# Nanobody mutants against a Lactobacillus thioredoxin domain-containing protein

Target, a Lactobacillus thioredoxin domain-containing protein or one domain of it: MKVIKKEEKTTLDNAILYFNDAGCSLCYTENQAVERLDSEFGNIIPIYKVDANENFDLAKKYQVYSAPSVVLIKNGNKVDQFSKHLDFDQMKIVFNYYFGGLKNDR

Starting nanobody, numbered sequentially: EVQLVESGGGLVQAGGSLRLSCAASGSLASYRFMGWYRQAPGKQRVVVASILIDDRTVYSNSVKGRFTISRDNAKNTVYLQMNSLKPEDTAVYYCWLRRRGSPVYWGQGTQVTVSS

The structures and binding effects described here, however plausible, were computed and not measured.

## Mutant 1

Two CDR3 replacements were made, arginine 100 to lysine and glycine 101 to valine. Arg100 had rested against target Val79 and Asp80, and the Gly101 backbone had hydrogen-bonded to Asp80. Predicted affinity was essentially unchanged, so the parent stayed. Lys100 touched only Val79, while Val101 kept the backbone bond and added packing on Asp80 and Gln81.

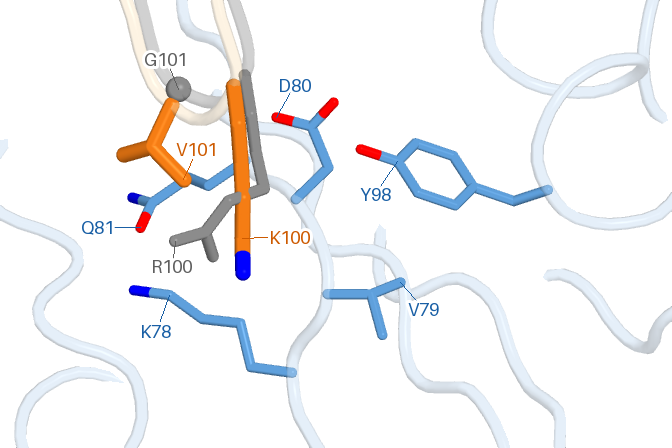
Arginine 100 to lysine and glycine 101 to valine near target Val79, Asp80 and Gln81, with old side chains gray, new ones orange and target residues blue. Here and below, any dashes link polar atoms that lie close in one sampled model; the discussion ignores those that don't recur across predictions.

## Mutant 2

Arginine 98 to asparagine accompanied arginine 100 to tyrosine. Arg98, in CDR3, had formed a salt bridge with target Asp80, bonded to the Gln81 backbone and touched Leu86; Arg100 had contacted Val79 and Asp80. The pair was predicted to be severely damaging and was dropped. No reliable pose emerged, perhaps because two positive charges near Asp80 were gone.

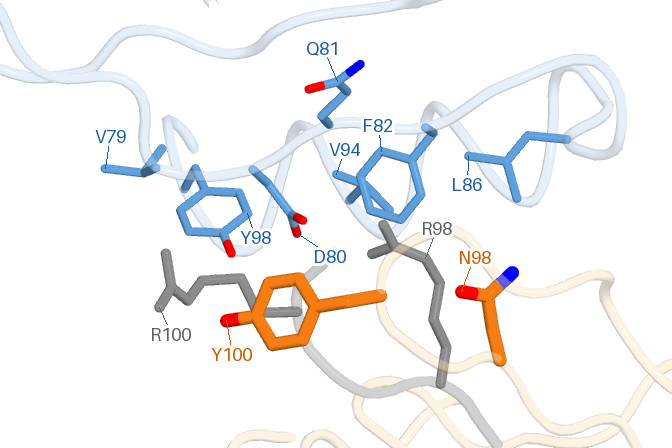
Arginine 98 to asparagine and arginine 100 to tyrosine, with target Val79, Asp80, Gln81 and Leu86.

## Mutant 3

This mutant combined isoleucine 53 to tryptophan in CDR2 with tryptophan 96 to asparagine in CDR3. The old residues had touched target Tyr97 and Gln90, respectively. Predicted affinity was far lower, and the parent remained. The binder could not be placed with confidence; crowding at 53 or lost packing at 96 might have been responsible.

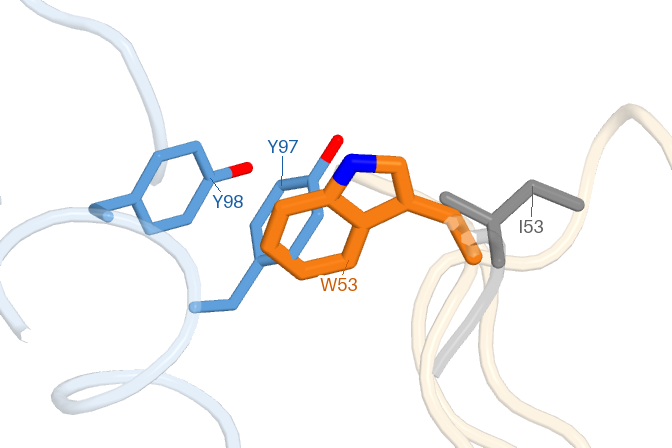
Isoleucine 53 to tryptophan, laid onto the parent's pose, with target Tyr97 and Tyr98.

## Mutant 4

CDR2 received leucine 52 to tyrosine and arginine 56 to serine. Leu52 had packed against target Tyr97, and Arg56 had hydrogen-bonded to the backbone of Asn96 and Tyr97. The combination was expected to hurt badly and was discarded. The pose was uncertain, although serine was probably too short to preserve those bonds.

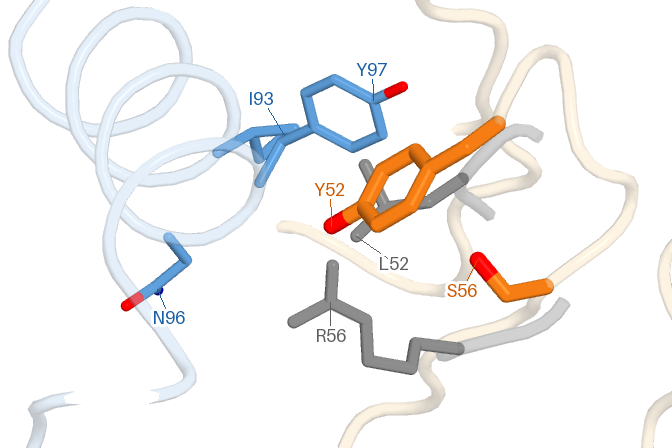
Leucine 52 to tyrosine and arginine 56 to serine, with target Ile93, Asn96 and Tyr97.

## Mutant 5

The sole replacement was leucine 52 to methionine, where leucine had contacted target Tyr97. Predicted affinity was higher, and this mutant became the parent. Met52 reached both Ile93 and Tyr97, suggesting that a flexible, unbranched side chain fitted the hydrophobic face of this target helix more closely.

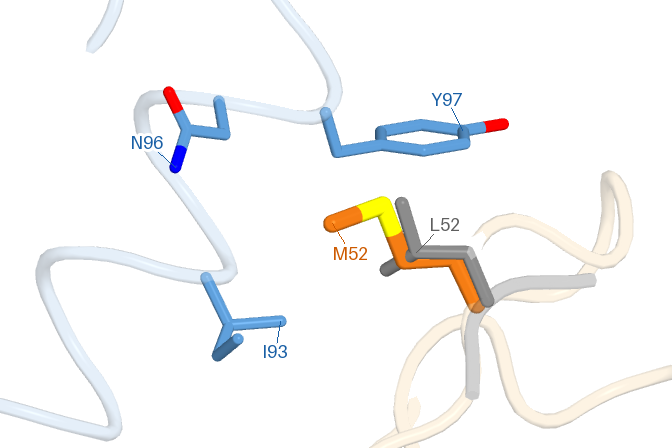
Leucine 52 to methionine, with target Ile93, Asn96 and Tyr97.

## Mutant 6

Arginine 32 to valine, in CDR1, joined glycine 101 to threonine. Arg32 had touched target Tyr97 and hydrogen-bonded to Tyr98; Gly101 had offered only its backbone bond to Asp80. The pair was predicted to be advantageous and was carried forward. Val32 still touched Tyr97, Thr101 added packing on Asp80 and Gln81, and binder Arg100 now bonded to both tyrosines. Either replacement could have supplied the gain.

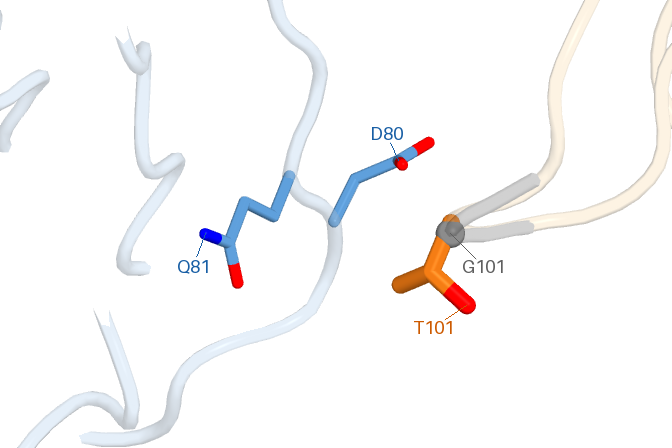
Glycine 101 to threonine, with target Asp80 and Gln81.

## Mutant 7

Next came arginine 98 to tyrosine, at the residue linking target Asp80, Gln81 and Leu86. This was expected to hurt greatly, and Arg98 was kept. Tyr98 in the binder hydrogen-bonded to Asp80 and touched Val94, but the salt bridge and the Gln81 and Leu86 contacts disappeared. A neutral hydroxyl seemed a poor substitute for arginine's charged, multiply bonding tip.

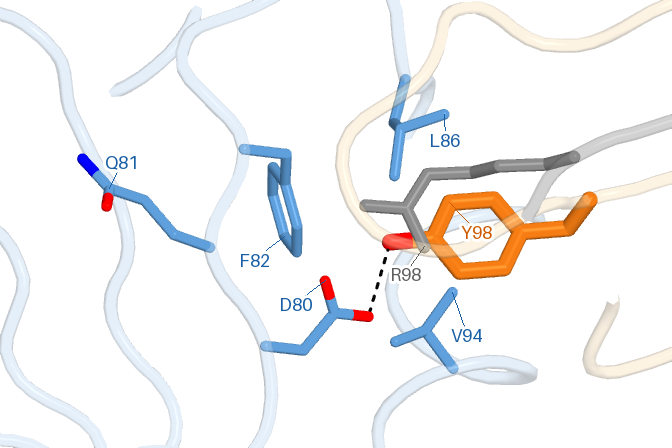
Arginine 98 to tyrosine, with target Asp80, Gln81, Leu86 and Val94.

## Mutant 8

Phenylalanine 33 to methionine in CDR1 was paired with serine 50 to leucine in CDR2. Phe33 had covered target Ile93, Val94 and Tyr97, while Ser50 had touched Ile93. Predicted affinity was much lower, leaving the parent in place. No dependable pose was found; losing the ring or enlarging position 50 could each have spoiled the fit.

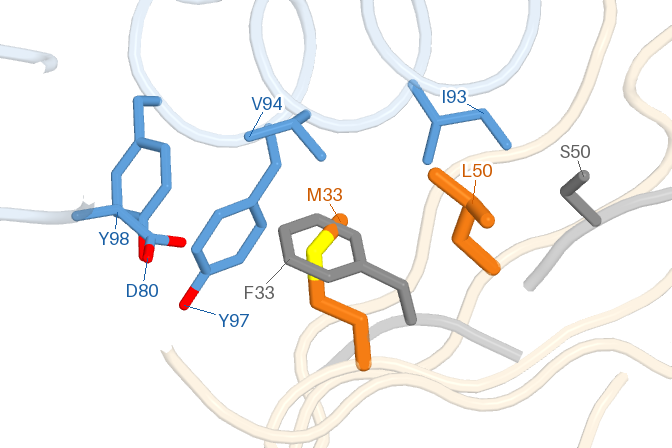
Phenylalanine 33 to methionine and serine 50 to leucine, with target Ile93, Val94 and Tyr97.

## Mutant 9

The replacements were serine 50 to methionine and arginine 56 to tryptophan. Ser50 had adjoined target Ile93; Arg56 had bonded to the Asn96 and Tyr97 backbone and packed on Tyr97. Predicted to be highly damaging, they were set aside. Trp56 found no lasting contact. Met50 touched Ile93 while binder Phe33 lost it, hinting at competition for space.

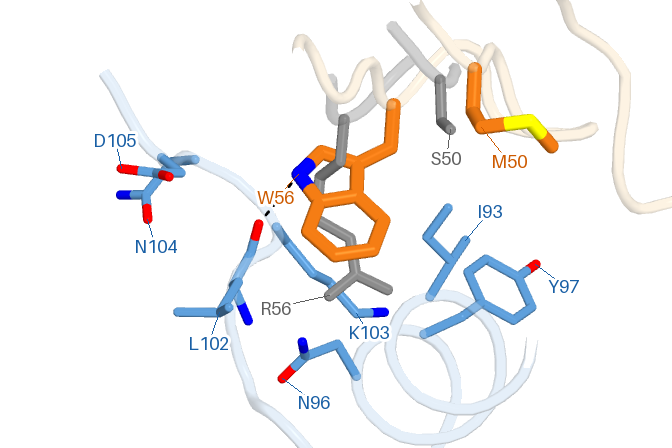
Serine 50 to methionine and arginine 56 to tryptophan, with target Ile93, Asn96 and Tyr97.

## Mutant 10

Arginine 100 to glutamine altered a residue that had hydrogen-bonded to target Tyr97 and Tyr98. It was predicted to be tolerated, without displacing the parent. Gln100 bonded to Tyr98 and the Val79 backbone and packed on Val79, so a positive charge appeared dispensable here.

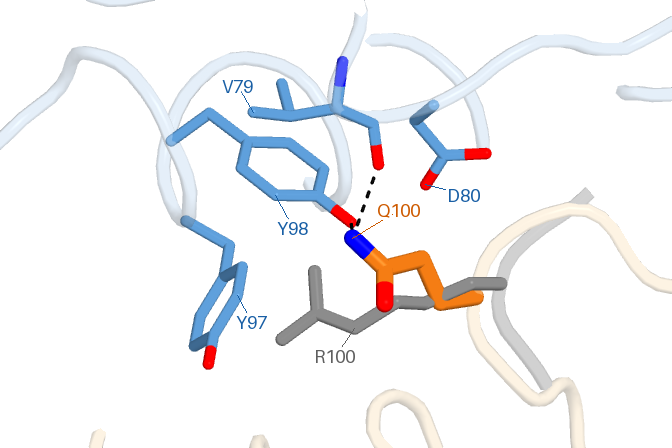
Arginine 100 to glutamine, with target Val79, Asp80, Tyr97 and Tyr98.

## Mutant 11

In CDR3, valine 104 to asparagine changed a residue lying against target Leu86. Predicted affinity was lower, and valine stayed. Asn104 hydrogen-bonded to Gln90 but left Leu86, and packing on Asp80, Asp87 and Ile93 thinned elsewhere. The polar bond apparently did not repay those losses.

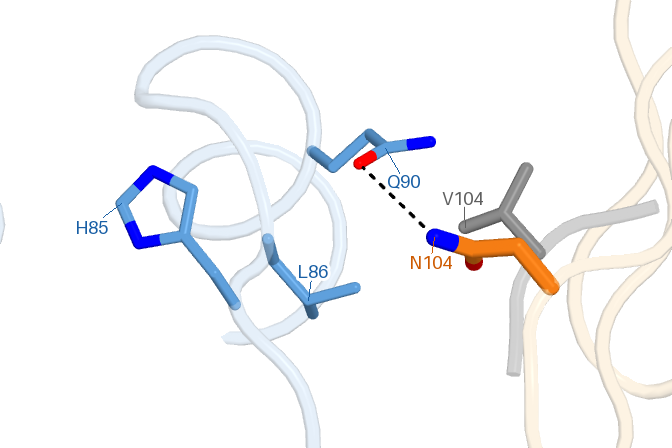
Valine 104 to asparagine, with target His85, Leu86 and Gln90.

## Mutant 12

Isoleucine 53 to leucine was tested with arginine 56 to tryptophan. Both old residues had packed on target Tyr97, with Arg56 also making its backbone bonds. The pair was expected neither to help nor to hurt, and the parent stood. Leu53 only grazed Tyr97, but Trp56 met target Arg106, which also formed a salt bridge with binder Asp54. These contacts may have compensated, and the result cast suspicion on Met50 in mutant 9.

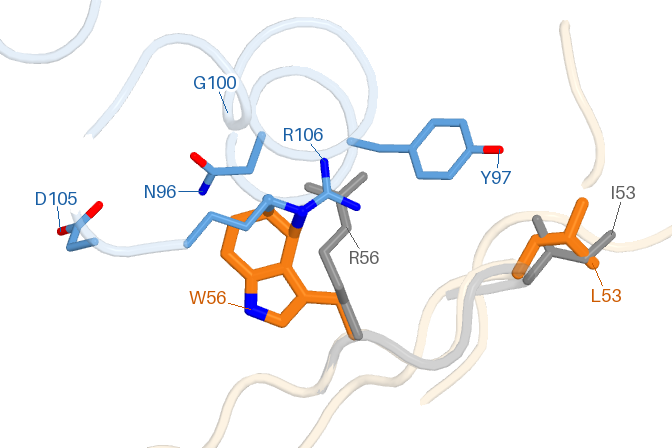
Isoleucine 53 to leucine and arginine 56 to tryptophan, with target Asn96, Tyr97 and Arg106.

## Mutant 13

Threonine 101 to methionine came with serine 102 to glycine. Thr101 had contacted target Asp80 and Gln81, and Ser102 had made a backbone hydrogen bond to His85. The replacements were expected to help, and the mutant became the parent. Met101 kept the backbone bond to Asp80 and lay along the strand from Lys78 to Gln81, while Gly102 made no stable contact. Binder Arg100 traded its tyrosine bonds for Val79 and Asp80 contacts. Broader strand coverage was a plausible cause, though glycine's flexibility may have contributed.

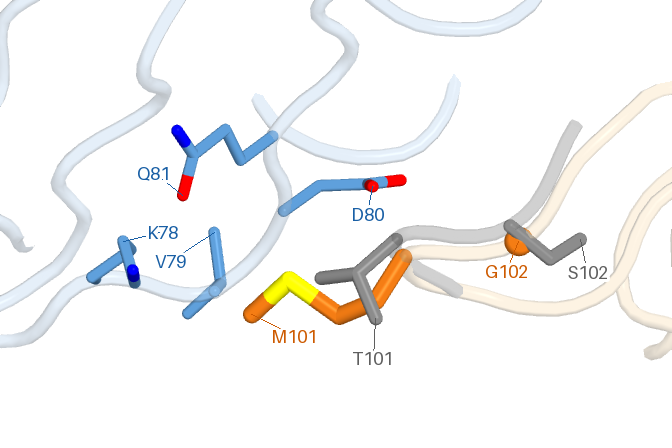
Threonine 101 to methionine and serine 102 to glycine, with target Lys78, Val79, Asp80 and Gln81.

## Mutant 14

Valine 32 to proline and serine 50 to lysine replaced residues touching target Tyr97 and Ile93, respectively. With predicted affinity lower, neither was retained. The binder adopted a different pose, in which neither new residue held a contact. Proline may have distorted CDR1, or lysine may have been too long and charged for the spot beside Ile93.

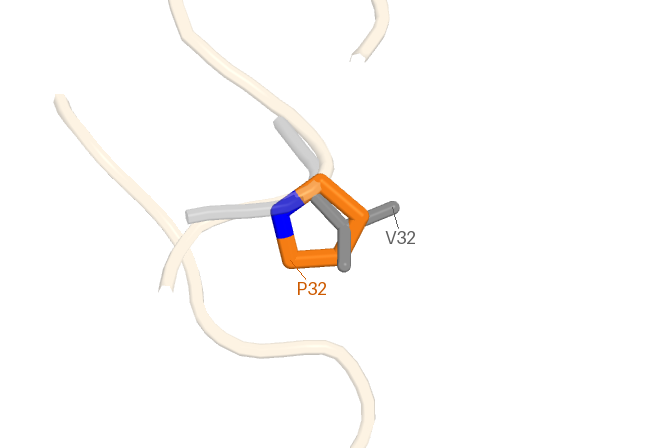
Valine 32 to proline, with the old binder laid onto the new pose and no target residue near enough to draw.

## Mutant 15

CDR1 received valine 32 to isoleucine and phenylalanine 33 to tyrosine. Both old residues had touched target Tyr97, and Phe33 also Ile93 and Val94. The pair was predicted to be strongly damaging and was dropped. Those contacts persisted and Tyr33 added a bond to Asp80, although binder Met52 lost Ile93 and Asp54 lost Tyr97. The contacts did not explain so large a decline.

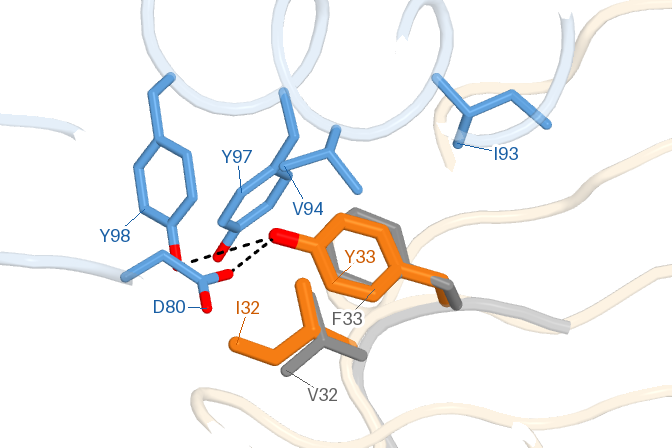
Valine 32 to isoleucine and phenylalanine 33 to tyrosine, with target Asp80, Ile93, Val94 and Tyr97.

## Mutant 16

Arginine 98 to aspartate reversed the charge of the residue salt-bridged to target Asp80. Predicted affinity was far lower, so arginine remained. No credible pose resulted, consistent with a lost salt bridge and repulsion between the two aspartates.

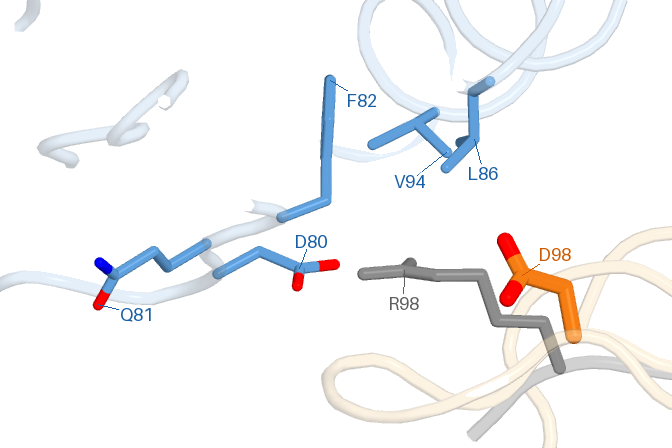
Arginine 98 to aspartate, laid onto the parent's pose, with target Asp80, Gln81 and Leu86.

## Mutant 17

Methionine 52 to phenylalanine accompanied valine 58 to glutamate in CDR2. Met52 had packed on target Ile93 and Tyr97, whereas Val58 no longer had a consistent partner. The pair was predicted to be tolerated but brought no gain, and the parent stayed. Phe52 covered the same residues and Glu58 brushed Asn96. Binder Phe33 and Ser50 lost Ile93, so the ring may simply have redistributed the packing.

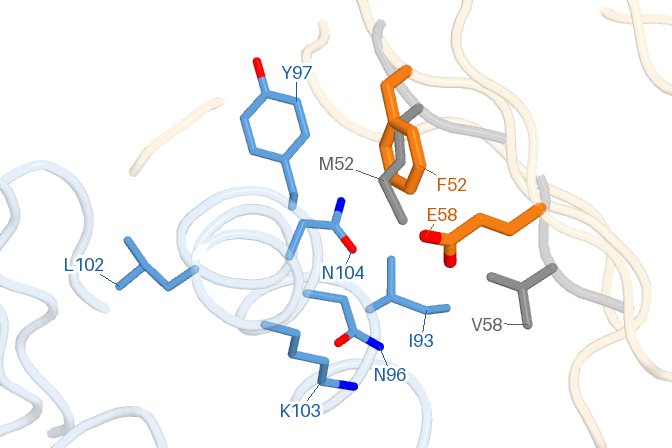
Methionine 52 to phenylalanine and valine 58 to glutamate, with target Ile93, Asn96 and Tyr97.

## Mutant 18

Phenylalanine 33 to serine was combined with arginine 56 to threonine. Phe33 had spanned target Ile93, Val94 and Tyr97, and Arg56 had held the Asn96 and Tyr97 backbone. Expected to hurt severely, the mutant was discarded. The pose shifted, with Ser33 skimming Ile93 and Val94 and Thr56 scarcely reaching Ile93. Both were probably too small to grip the helix.

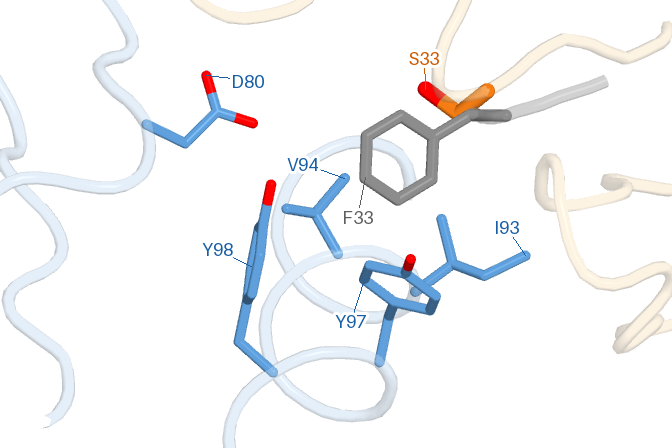
Phenylalanine 33 to serine, with target Ile93, Val94 and Tyr97.

## Mutant 19

Methionine 101 to valine shortened the side chain lying along target Lys78 to Gln81. Predicted affinity was lower, and methionine was kept. Val101 preserved the backbone bond but packed only on Asp80, supporting the inference that reach mattered here.

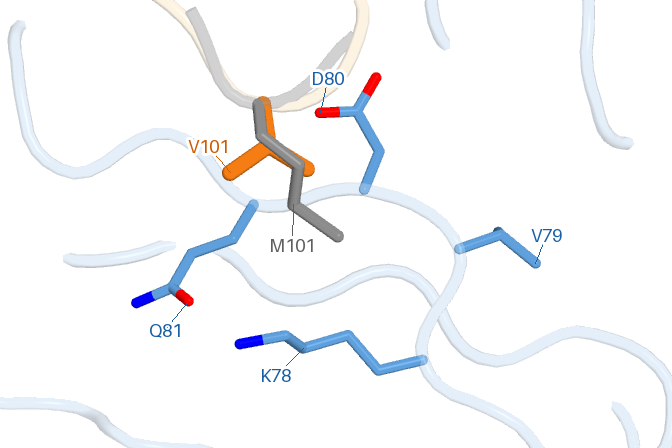
Methionine 101 to valine, with target Lys78, Val79, Asp80 and Gln81.

## What the predictions favor

Mutant 13 was the best design, carrying arginine 32 to valine, leucine 52 to methionine, glycine 101 to methionine and serine 102 to glycine. Its predicted affinity was far higher than the starting nanobody's, with moderate confidence in the modelled interface.

Final sequence: EVQLVESGGGLVQAGGSLRLSCAASGSLASYVFMGWYRQAPGKQRVVVASIMIDDRTVYSNSVKGRFTISRDNAKNTVYLQMNSLKPEDTAVYYCWLRRRMGPVYWGQGTQVTVSS

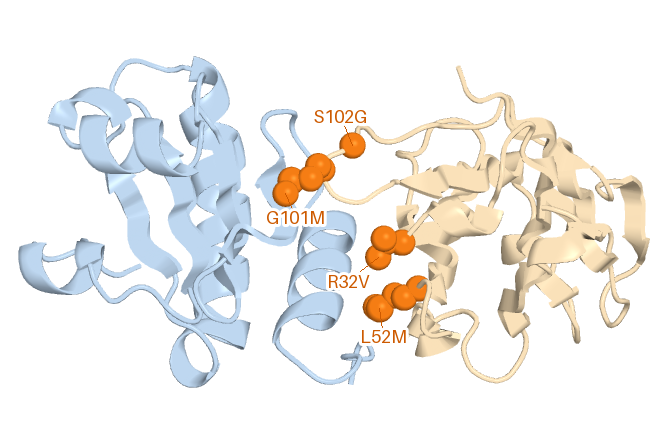
The final complex, with the target pale blue, the binder pale orange and side chains differing from the start as orange spheres.

Along the target's Lys78 to Gln81 strand, the predictions favored binder Arg98 paired with Asp80, and a long, flexible side chain at 101 with its backbone bond intact. Position 100 accepted long polar residues, charged or neutral.

On the target helix bearing Ile93, Val94 and Tyr97, they favored hydrophobic cover from binder Phe33 and Met52, with small Ser50 alongside. Arg56 bonded to the target backbone, although tryptophan was tolerated in one combination. Binder Tyr37 and Trp96 supplied contacts at target Gln90, with Tyr37 also bonding to Asp87.

The predictions argued against removing the positive charge at 98, shortening 101 to valine or placing polar asparagine at 104. Every mutant that altered Phe33, enlarged Ser50 or put a small residue at 56 also had lower predicted affinity, though each carried a second replacement that could share the blame.